# An antibody Fv against a thioredoxin-like protein

The target is a thioredoxin-like fold domain-containing protein from an Oscillospiraceae bacterium.

Target sequence: MKKLKVFILKNCPYCIRAIAYINELVKENSAYADIEVEYIDERKDSAIADKYDYFYVPSFYIEEKKVFEGAIDKDGVRKILDKFI

Starting Fv: VH: EVQLVESGGGLVQPGGSLRLSCAASGFTSDRYLMHWVRQAPGKGLEWVASITSTGDFTYYADSVKGRFTISADTSKNTAYLQMNSLRAEDTAVYYCARTESTKPRSSDLYFEYWGQGTLVTVSS VL: DIQMTQSPSSLSASVGDRVTITCRASQDIDDSLAWYQQKPGKAPKLLIYSADTLQSGVPSRFSGSRSGTDFTLTISSLQPEDFATYYCQQYVHYGVPYTFGQGTKVEIK

Co-folded model of the target and the binder:
């Protein structure tokens, strides 16, 4: 099963919005309900985060491939979740 | 020796367009950011735009969104700033700058290298 | 946006003086702060990154420090070639836009 990895930082406003959009979209559409989302805090989980090549948070990965990097709106998050269905 | 050289500045009327170039030489890294930073006469520094080395992700200051486009041609080691709908407040020296990061994550986004700047004057 | 408030806007000092320039961030930026020197007619030059790490080739009389959201650039013994304007810049990786302090002009008496 594919996982969505999201690299974040605590108190990052762009990350907070992205997490909220993911939660909203999963609630609105049951097709997204089975998507496994793994949040990786780049300071708390630095050993994991150091293996990935990104400049900005949030950064989104599917199967080790970066699909988006930086500030994202709800439609952008929807497009990412659509890759799972 | 590493070097960044801007070109393409000049005098343009309000509403006009210019394309700035930033030619990079001597760099060996393939993981970097390119930036445009401007400085109006007698004023401080203002970030304008950034692009990732792959060209896949671009970022803009609110003051230029929709009017300026940053791009890159990796085969020529050159970044570009297409400036449209220019206004008097866009008058500035435009510097290109480069962030080189050998770390896999985002901790080193300071602007390590700078070009000499190119002057853009927007005047009726 | 993260605002950088830099002080003083200008200062005059004699060769050999200790000079201190401060920058305050409007929110937590961790150590993601750089200091640049700009001489008249020249591009900015990186002095310090990560709040306190000296860039290669920069004289050891320059140093940086952090206390919370307050950042300090110190020149321990001012030299004639240190006449310049100094800028702080935050580069916290969710802090696009990048923002600079307004600058501090250092004049040698």
């Amino acid at each position: 099963m594919k996982k969505l990895k999201v690299f974040i930082l605590k108190n990052c406003p762009y990350c907070i919005r992205a997490i909220a959009y993911i939660n909203e979209l999963v609630k609105e559409n049951s097709a997204y309900a089975d998507i496994e989302v793994e949040y990786i805090d780049e300071r708390k989980d630095s050993a994991i985060a150091d293996k990935y090549d990104y400049f900005y948070v949030p950064s989104f990965y599917i199967e080790e491939k970066k699909v988006f990097e930086g500030a994202i709106d709800k439609d952008g998050v929807r497009k990412i979740l659509d890759k799972f269905i | 020796e590493v070097q960044l050289v801007e070109s393409g500045g000049g005098l343009v009327q309000p509403g006009g367009s210019l394309r700035l170039s930033c030619a990079a030489s001597g760099f060996t890294s393939d993981r970097y950011l390119m930036h445009w930073v401007r400085q109006a006469p007698g004023k401080g520094l203002e970030w304008v735009a950034s692009i990732t080395s792959t060209g896949d992700f671009t970022y803009y200051a609110d003051s230029v969104k929709g009017r300026f486009t940053i791009s890159a041609d990796t085969s020529k080691n050159t970044a570009y700033l297409q400036m449209n709908s220019l206004r008097a407040e866009d008058t500035a020296v435009y510097y290109c700058a480069r962030t080189e990061s050998t770390k896999p994550r985002s901790s080193d986004l300071y602007f390590e290298y700078w070009g000499q700047g190119t002057l853009v004057t927007v005047s009726s | 946006d993260i605002q950088m408030t830099q002080s003083p806007s200008s200062l005059s000092a004699s060769v050999g003086d200790r000079v201190t320039i401060t920058c305050r961030a409007s929110q937590d930026i961790d150590d993601s702060l750089a200091w640049y020197q700009q001489k008249p007619g020249k591009a900015p030059k990186l002095l310090i990154y990560s709040a306190d790490t000296l860039q290669s080739g920069v004289p050891s009389r320059f140093s940086g420090s952090r206390s919370g959201t307050d950042f300090t650039l110190t020149i321990s013994s001012l030299q004639p070639e240190d006449f310049a304007t100094y800028y702080c810049q935050q580069y916290v990786h969710y802090g696009v836009p990048y923002t600079f302090g307004q600058g501090t002009k250092v004049e040698i008496k």

The site includes a target loop running from Asp53 to Val57, with the aromatics Tyr54, Phe55 and Tyr56 in its middle. Around it lie Glu42, Arg43, Asp50, the Cys12–Tyr14 segment and a strand from Lys66 to Glu69.

Numbering is sequential along each chain. Binder residues are marked VH or VL, and the incumbent is the best design so far. All structures and binding outcomes here are computed, not measured.

## Heavy-chain loops around target Phe55

Under the VH R31F/S101N variant, interaction with the target is predicted to be about unchanged. VH Arg31 in CDR-H1 loses its salt bridge to target Asp53 and its hydrogen bond to the Tyr54 backbone. In exchange, the new phenylalanine lies against Asp53, Tyr54 and Phe55, and VH Asn101 reaches Phe55. Packing may offset the polar losses, and the start remains the incumbent.

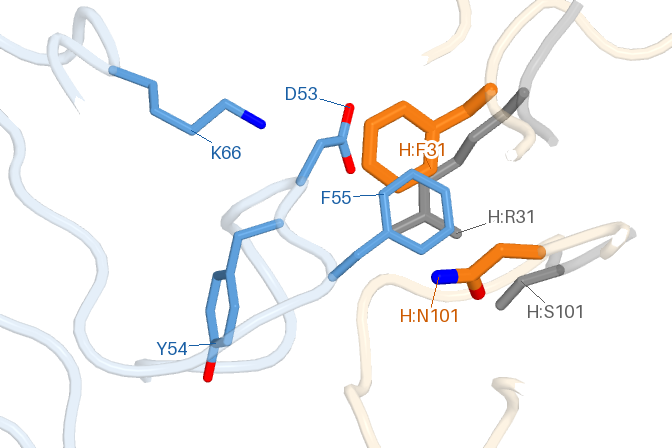
VH R31F/S101N near target Asp53, Tyr54 and Phe55, with old side chains gray, new ones orange and target residues blue. Each close-up shows one of several predicted models, with close polar atoms joined by dashes; the text counts only contacts that most of the models share.

The binder bearing VH Y59G/R105K is expected to stick about as well as the incumbent. Glycine removes the CDR-H2 contact between VH Tyr59 and target Tyr56. In CDR-H3, VH Lys105 still rests on target Tyr54 but trades arginine's Asp50 salt bridge for a hydrogen bond to the Tyr52 backbone. Neither swap is kept.

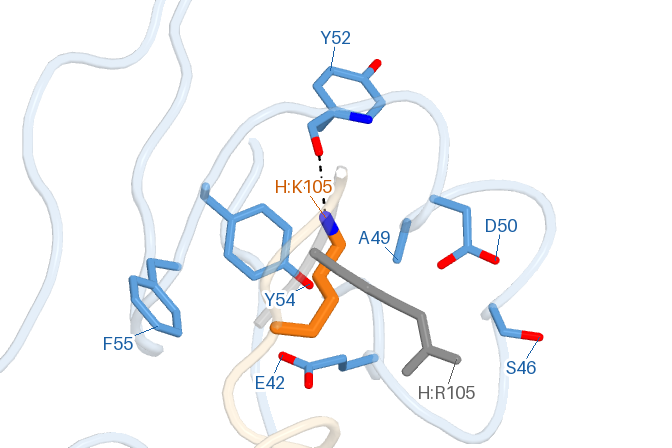
VH R105K beside target Asp50, Tyr52 and Tyr54.

VH S106N appears to boost predicted binding. The serine hydrogen-bonds to target Glu42, whereas the asparagine settles against Phe55 and pairs its backbone with that of Tyr54. VH Phe57 also gains target Lys66 and Val67, which suggests a closer fit along the heavy chain. This design becomes the incumbent.

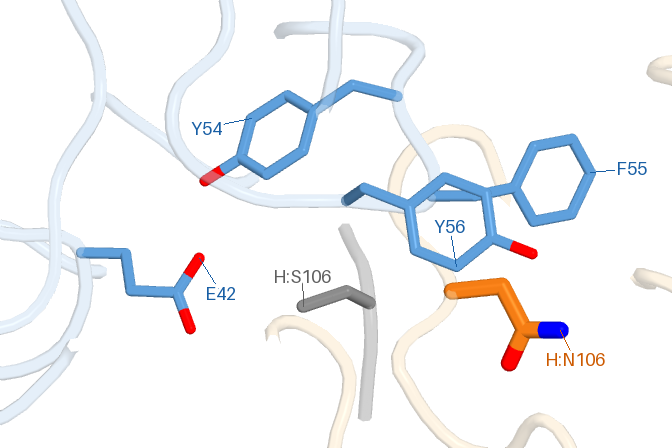
VH S106N among target Glu42, Tyr54, Phe55 and Tyr56.

VH R31Y/S101H may render the binder less potent than the incumbent, as modelled. Both new rings contact target Asp53 and Phe55, and VH Tyr31 hydrogen-bonds to Lys66 and Glu69. Those gains apparently fail to repay the lost salt bridges, from VH Arg31 to target Asp53 and from VH Arg105 to target Glu42. The pair is dropped.

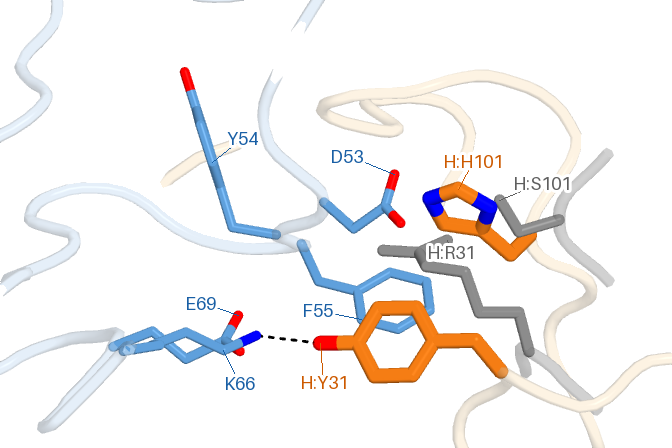
VH R31Y/S101H with target Asp53, Phe55, Lys66 and Glu69.

VH Y59H/R105V is likely a setback for predicted binding. VH His59 keeps target Tyr56 but loses the tyrosine's packing and hydrogen bond at Glu69. VH Val105, short and uncharged, only grazes target Asp50, where arginine bridges both Glu42 and Asp50. The pose shifts, VH Phe57 leaves much of the target strand, and the incumbent stands.

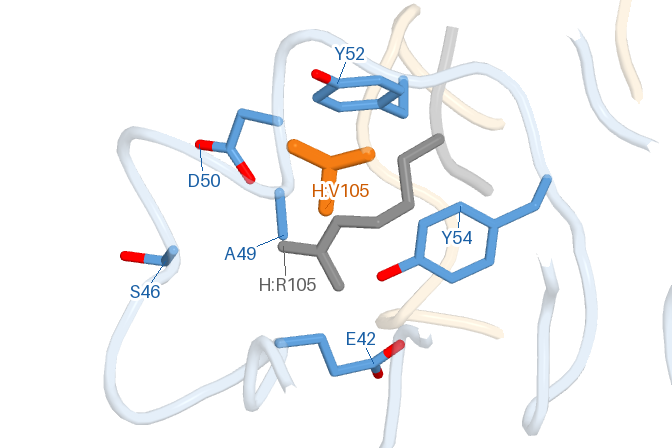
VH R105V near target Glu42, Asp50 and Tyr54.

## Target Tyr56 and its surroundings

After VH L109S/VL Y98F, the binder is predicted to hold on far more loosely than the incumbent does. In the incumbent, VH Leu109 covers target Phe55 and Tyr56, while VL Tyr98 touches and hydrogen-bonds to Tyr56. The swaps remove a hydrophobic surface and a hydroxyl around the same ring. No reliable complex emerges, and the two effects cannot be separated.

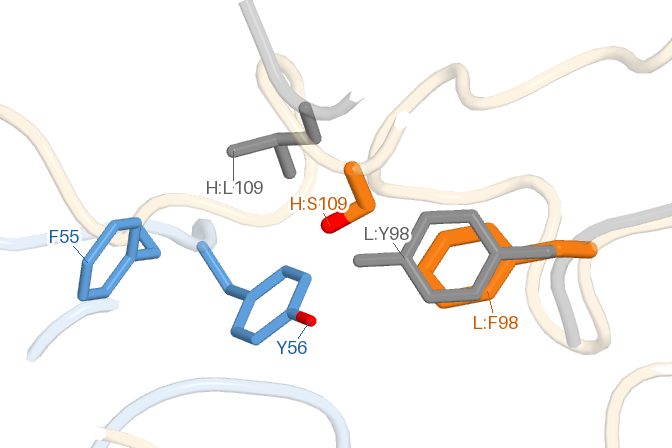
VH L109S/VL Y98F laid onto the earlier pose, beside target Phe55 and Tyr56.

Under the VH R31G/R105N variant, the modelled interaction is disfavoured. VH Gly31 scarcely reaches target Phe55 and cannot pair with Asp53. VH Asn105 hydrogen-bonds to target Asp50 and makes backbone bonds with Tyr52 and Tyr54, but both arginines' salt bridges are gone, a plausible cost.

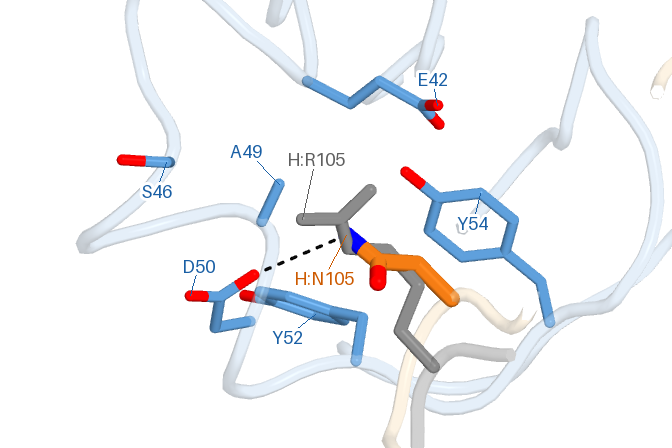
VH R105N with target Asp50, Tyr52 and Tyr54.

The binder bearing VH L33I/F57M is expected to stick worse than the incumbent. VH Ile33 retains leucine's contacts with target Phe55 and Tyr56. The more visible change is in CDR-H2, where VH Phe57 spans target Lys66 to Glu69 and methionine reaches only Glu69. A broad ring may cover this strand better, though the swap is not tested alone.

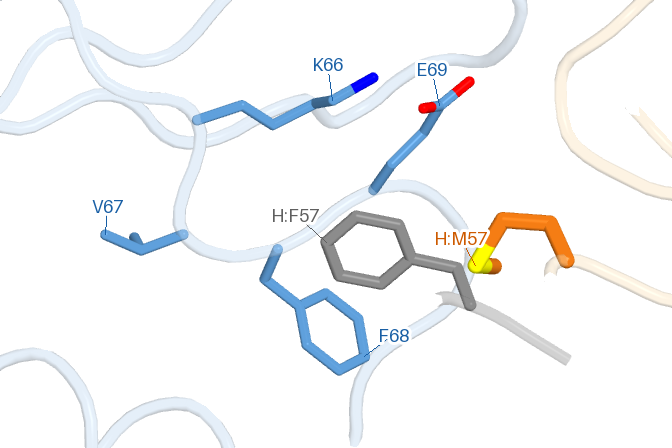
VH F57M against target Lys66, Val67, Phe68 and Glu69.

VH R105Y/N106E appears to compromise predicted binding. VH Tyr105 lies against target Glu42 and Tyr54 without arginine's salt bridges. VH Glu106 makes no lasting contact, giving up the Tyr54 backbone bond and the Phe55 packing. The Asn106 design stays the incumbent.

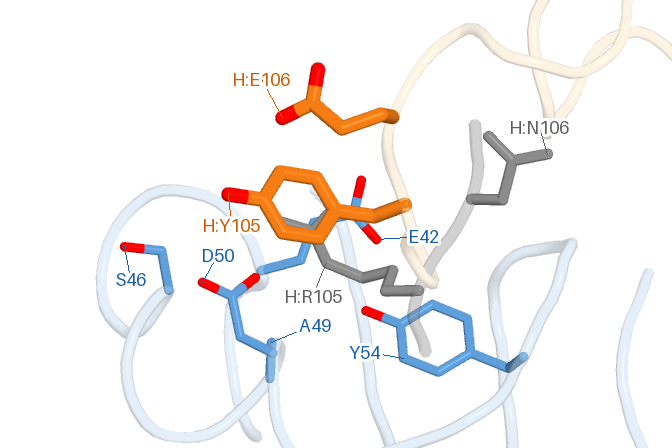
VH R105Y/N106E near target Glu42, Asp50 and Tyr54, with the old binder laid onto the new pose.

## CDR-L3 and CDR-H3

VL V96G may render the binder far less potent than the incumbent, with no dependable pose predicted. VL Val96 sits against target Tyr56, and its backbone hydrogen-bonds to Tyr14. Glycine removes the side chain and adds flexibility next to VL Gly95, which this version of the loop may not tolerate.

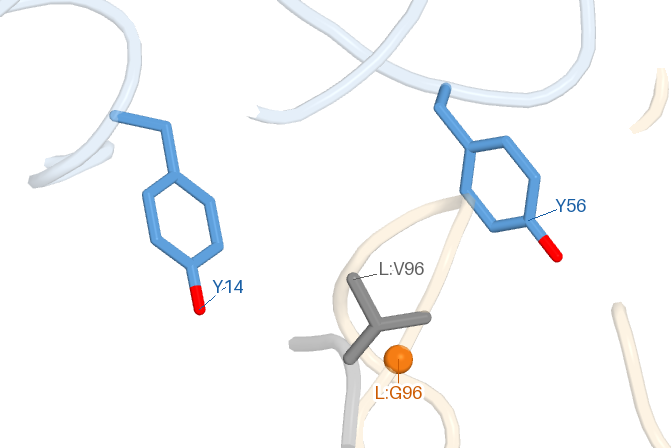
VL V96G laid onto the earlier pose, near target Tyr14 and Tyr56.

VH P104L/VL P97M is likely an improvement in computed binding. VH Pro104 only skims target Asp50 and Tyr52 to Tyr54, while leucine contacts Lys51 and Asp53. VL Met97, like the proline before it, just brushes target Tyr14. Either the new packing or freer backbones could be responsible, and both swaps enter the incumbent.

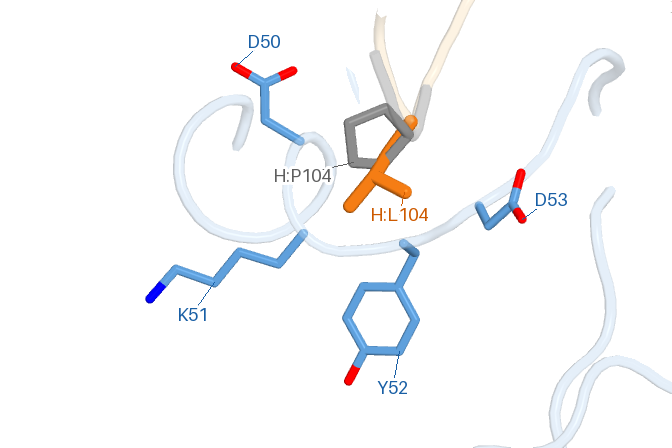
VH P104L beside target Asp50, Lys51, Tyr52 and Asp53.

After VH R105Y/N106F, the predicted hold on the target is far looser than the incumbent's. Two bulky rings replace the residues that bridge target Glu42 and Asp50 and pair with the Tyr54 backbone. Crowding is possible, but the pose is too uncertain to show it.

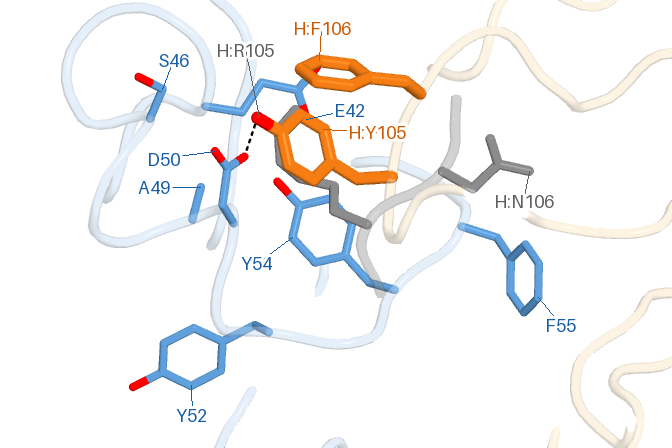
VH R105Y/N106F among target Glu42, Asp50, Tyr54 and Phe55.

Under the VH K103R/VL V96G variant, interaction is predicted to be strongly favoured. VH Lys103 has no lasting contact, whereas arginine, with its additional donors, hydrogen-bonds to the backbones of target Ala49 and Tyr52. VL Gly96 nearly lets go of target Tyr56, but VL Gly95 gains a backbone bond with Ala71 and VL Met97 settles on Tyr14.

V96G alone fares very poorly while VL Pro97 is present, so its effect seems to depend on context. Neither swap can take sole credit, and both are carried forward.

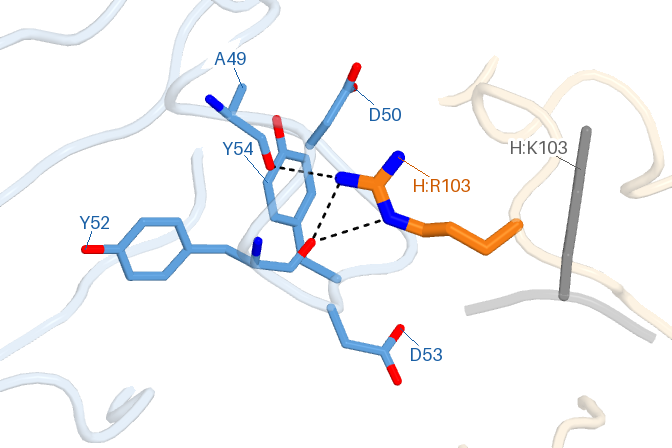
VH K103R near target Ala49 and Tyr52, with the old binder laid onto the new pose.

The binder bearing VH N106K/VL Y98F is expected to stick far worse than this incumbent. VH Asn106 now hydrogen-bonds to the backbones of target Tyr54 and Phe55, which the longer lysine hardly reaches. VL Phe98 keeps its contact with target Tyr56 but lacks the hydroxyl that bonds to it. Packing alone seems a poor substitute for these polar links.

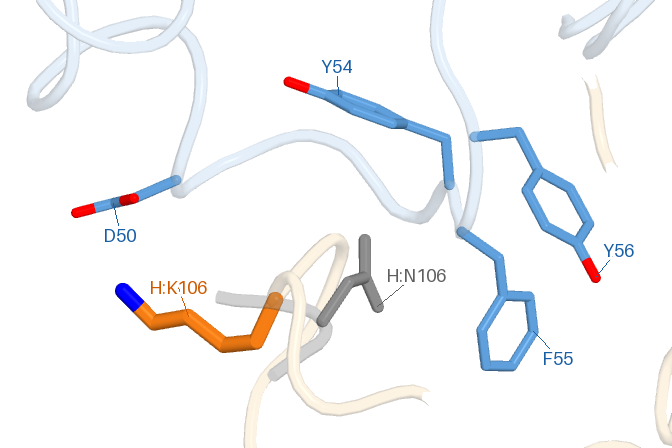
VH N106K near target Tyr54, Phe55 and Tyr56.

VH L33F/VL G95M appears to compromise predicted binding severely, leaving no trustworthy pose. VH Leu33 already fits against target Phe55 and Tyr56, and VL Gly95 makes backbone bonds with Val57 and Ala71. Such a close approach probably leaves little room for methionine, although the larger VH residue may contribute.

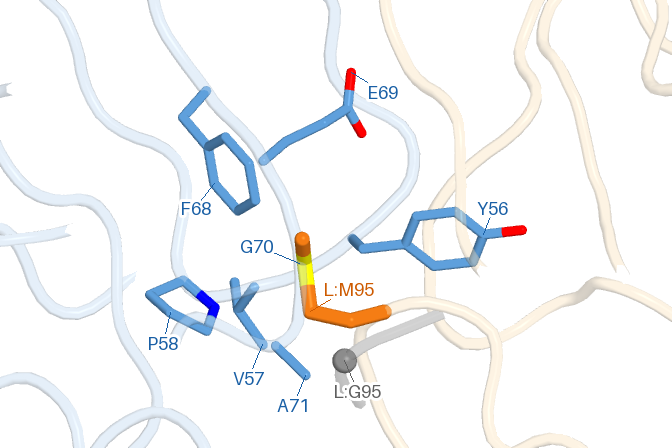
VL G95M laid onto the earlier pose, between target Val57 and Ala71.

VH L33F/VL H93Y may render the binder less potent than the incumbent, by prediction. VH Phe33 keeps target Phe55 and Tyr56, but the pose shifts and VH Phe57 loses Lys66 to Phe68. VL Tyr93 ends up on target Pro13 and Tyr14, abandoning histidine's hydrogen bonds to Glu42 and the Val57 backbone. The incumbent is retained.

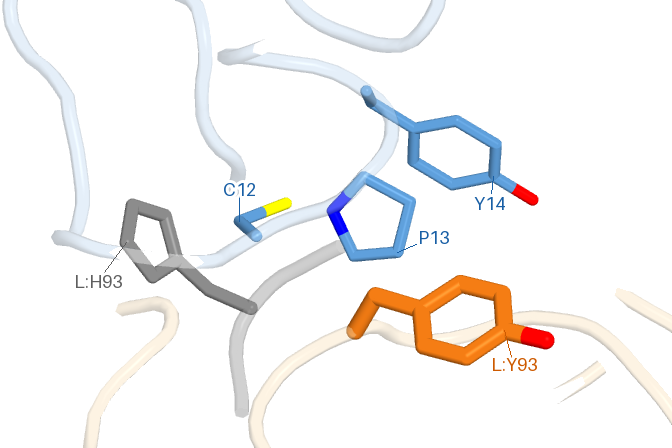
VL H93Y near target Cys12, Pro13 and Tyr14, with the old binder laid onto the new pose.

VH L104P/R105D is likely an improvement in modelled binding. VH Leu104 has by now lost steady contact, and the restored proline only grazes target Asp50. VH Asp105 gives up arginine's Asp50 salt bridge and barely meets Glu42. The contacts do not explain a gain from placing an acid beside two others, but the pair is kept.

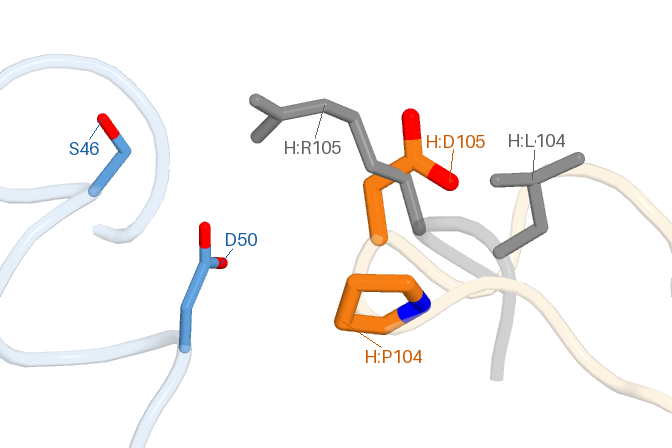
VH L104P/R105D near target Ser46 and Asp50.

## The complex and what the target wants

This last design is the best overall, predicted to bind far better than the start and with a confidently modelled interface. It carries VH K103R/R105D/S106N and VL V96G/P97M.

Final Fv: VH: EVQLVESGGGLVQPGGSLRLSCAASGFTSDRYLMHWVRQAPGKGLEWVASITSTGDFTYYADSVKGRFTISADTSKNTAYLQMNSLRAEDTAVYYCARTESTRPDNSDLYFEYWGQGTLVTVSS VL: DIQMTQSPSSLSASVGDRVTITCRASQDIDDSLAWYQQKPGKAPKLLIYSADTLQSGVPSRFSGSRSGTDFTLTISSLQPEDFATYYCQQYVHYGGMYTFGQGTKVEIK

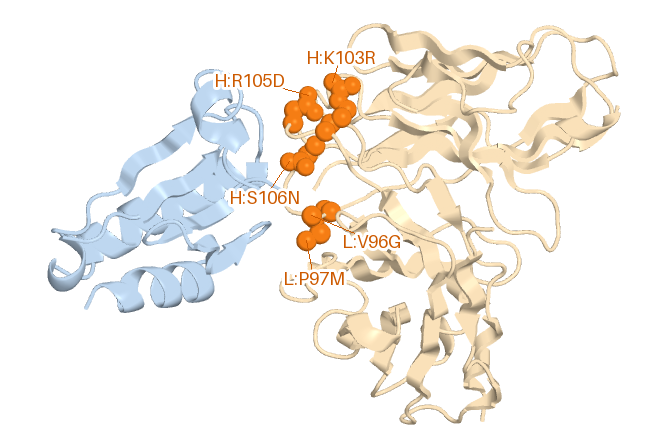
The final complex, with the target pale blue, the binder pale orange and side chains that differ from the start as orange spheres.

The predictions favour hydrophobic cover for target Phe55 and Tyr56, ringed by hydrogen bonds. VH Leu33 and Leu109 supply the cover, VL Tyr98 bonds to Tyr56, and VH Asn106, the one gain traced to a single swap, engages the loop's backbone. VH Phe57 and Tyr59 lay aromatic rings along the target strand, and VH Arg31 pairs with target Asp53.

In CDR-L3, they favour VL His93 for target Glu42 and Val57, glycine at VL 95 for close backbone pairing, and VL Tyr94 and Met97 against target Tyr14. Glycine at VL 96 succeeds only alongside other changes. VH 105 need not stay positive once VH Arg103 is present, although Arg103 itself shows no steady contact in the final model.

The predictions discourage long or bulky residues at VH 106, added bulk at VH 33 or VL 95, and loss of the VL Tyr98 hydroxyl. These warnings all come from paired swaps, so each is tentative for any single position.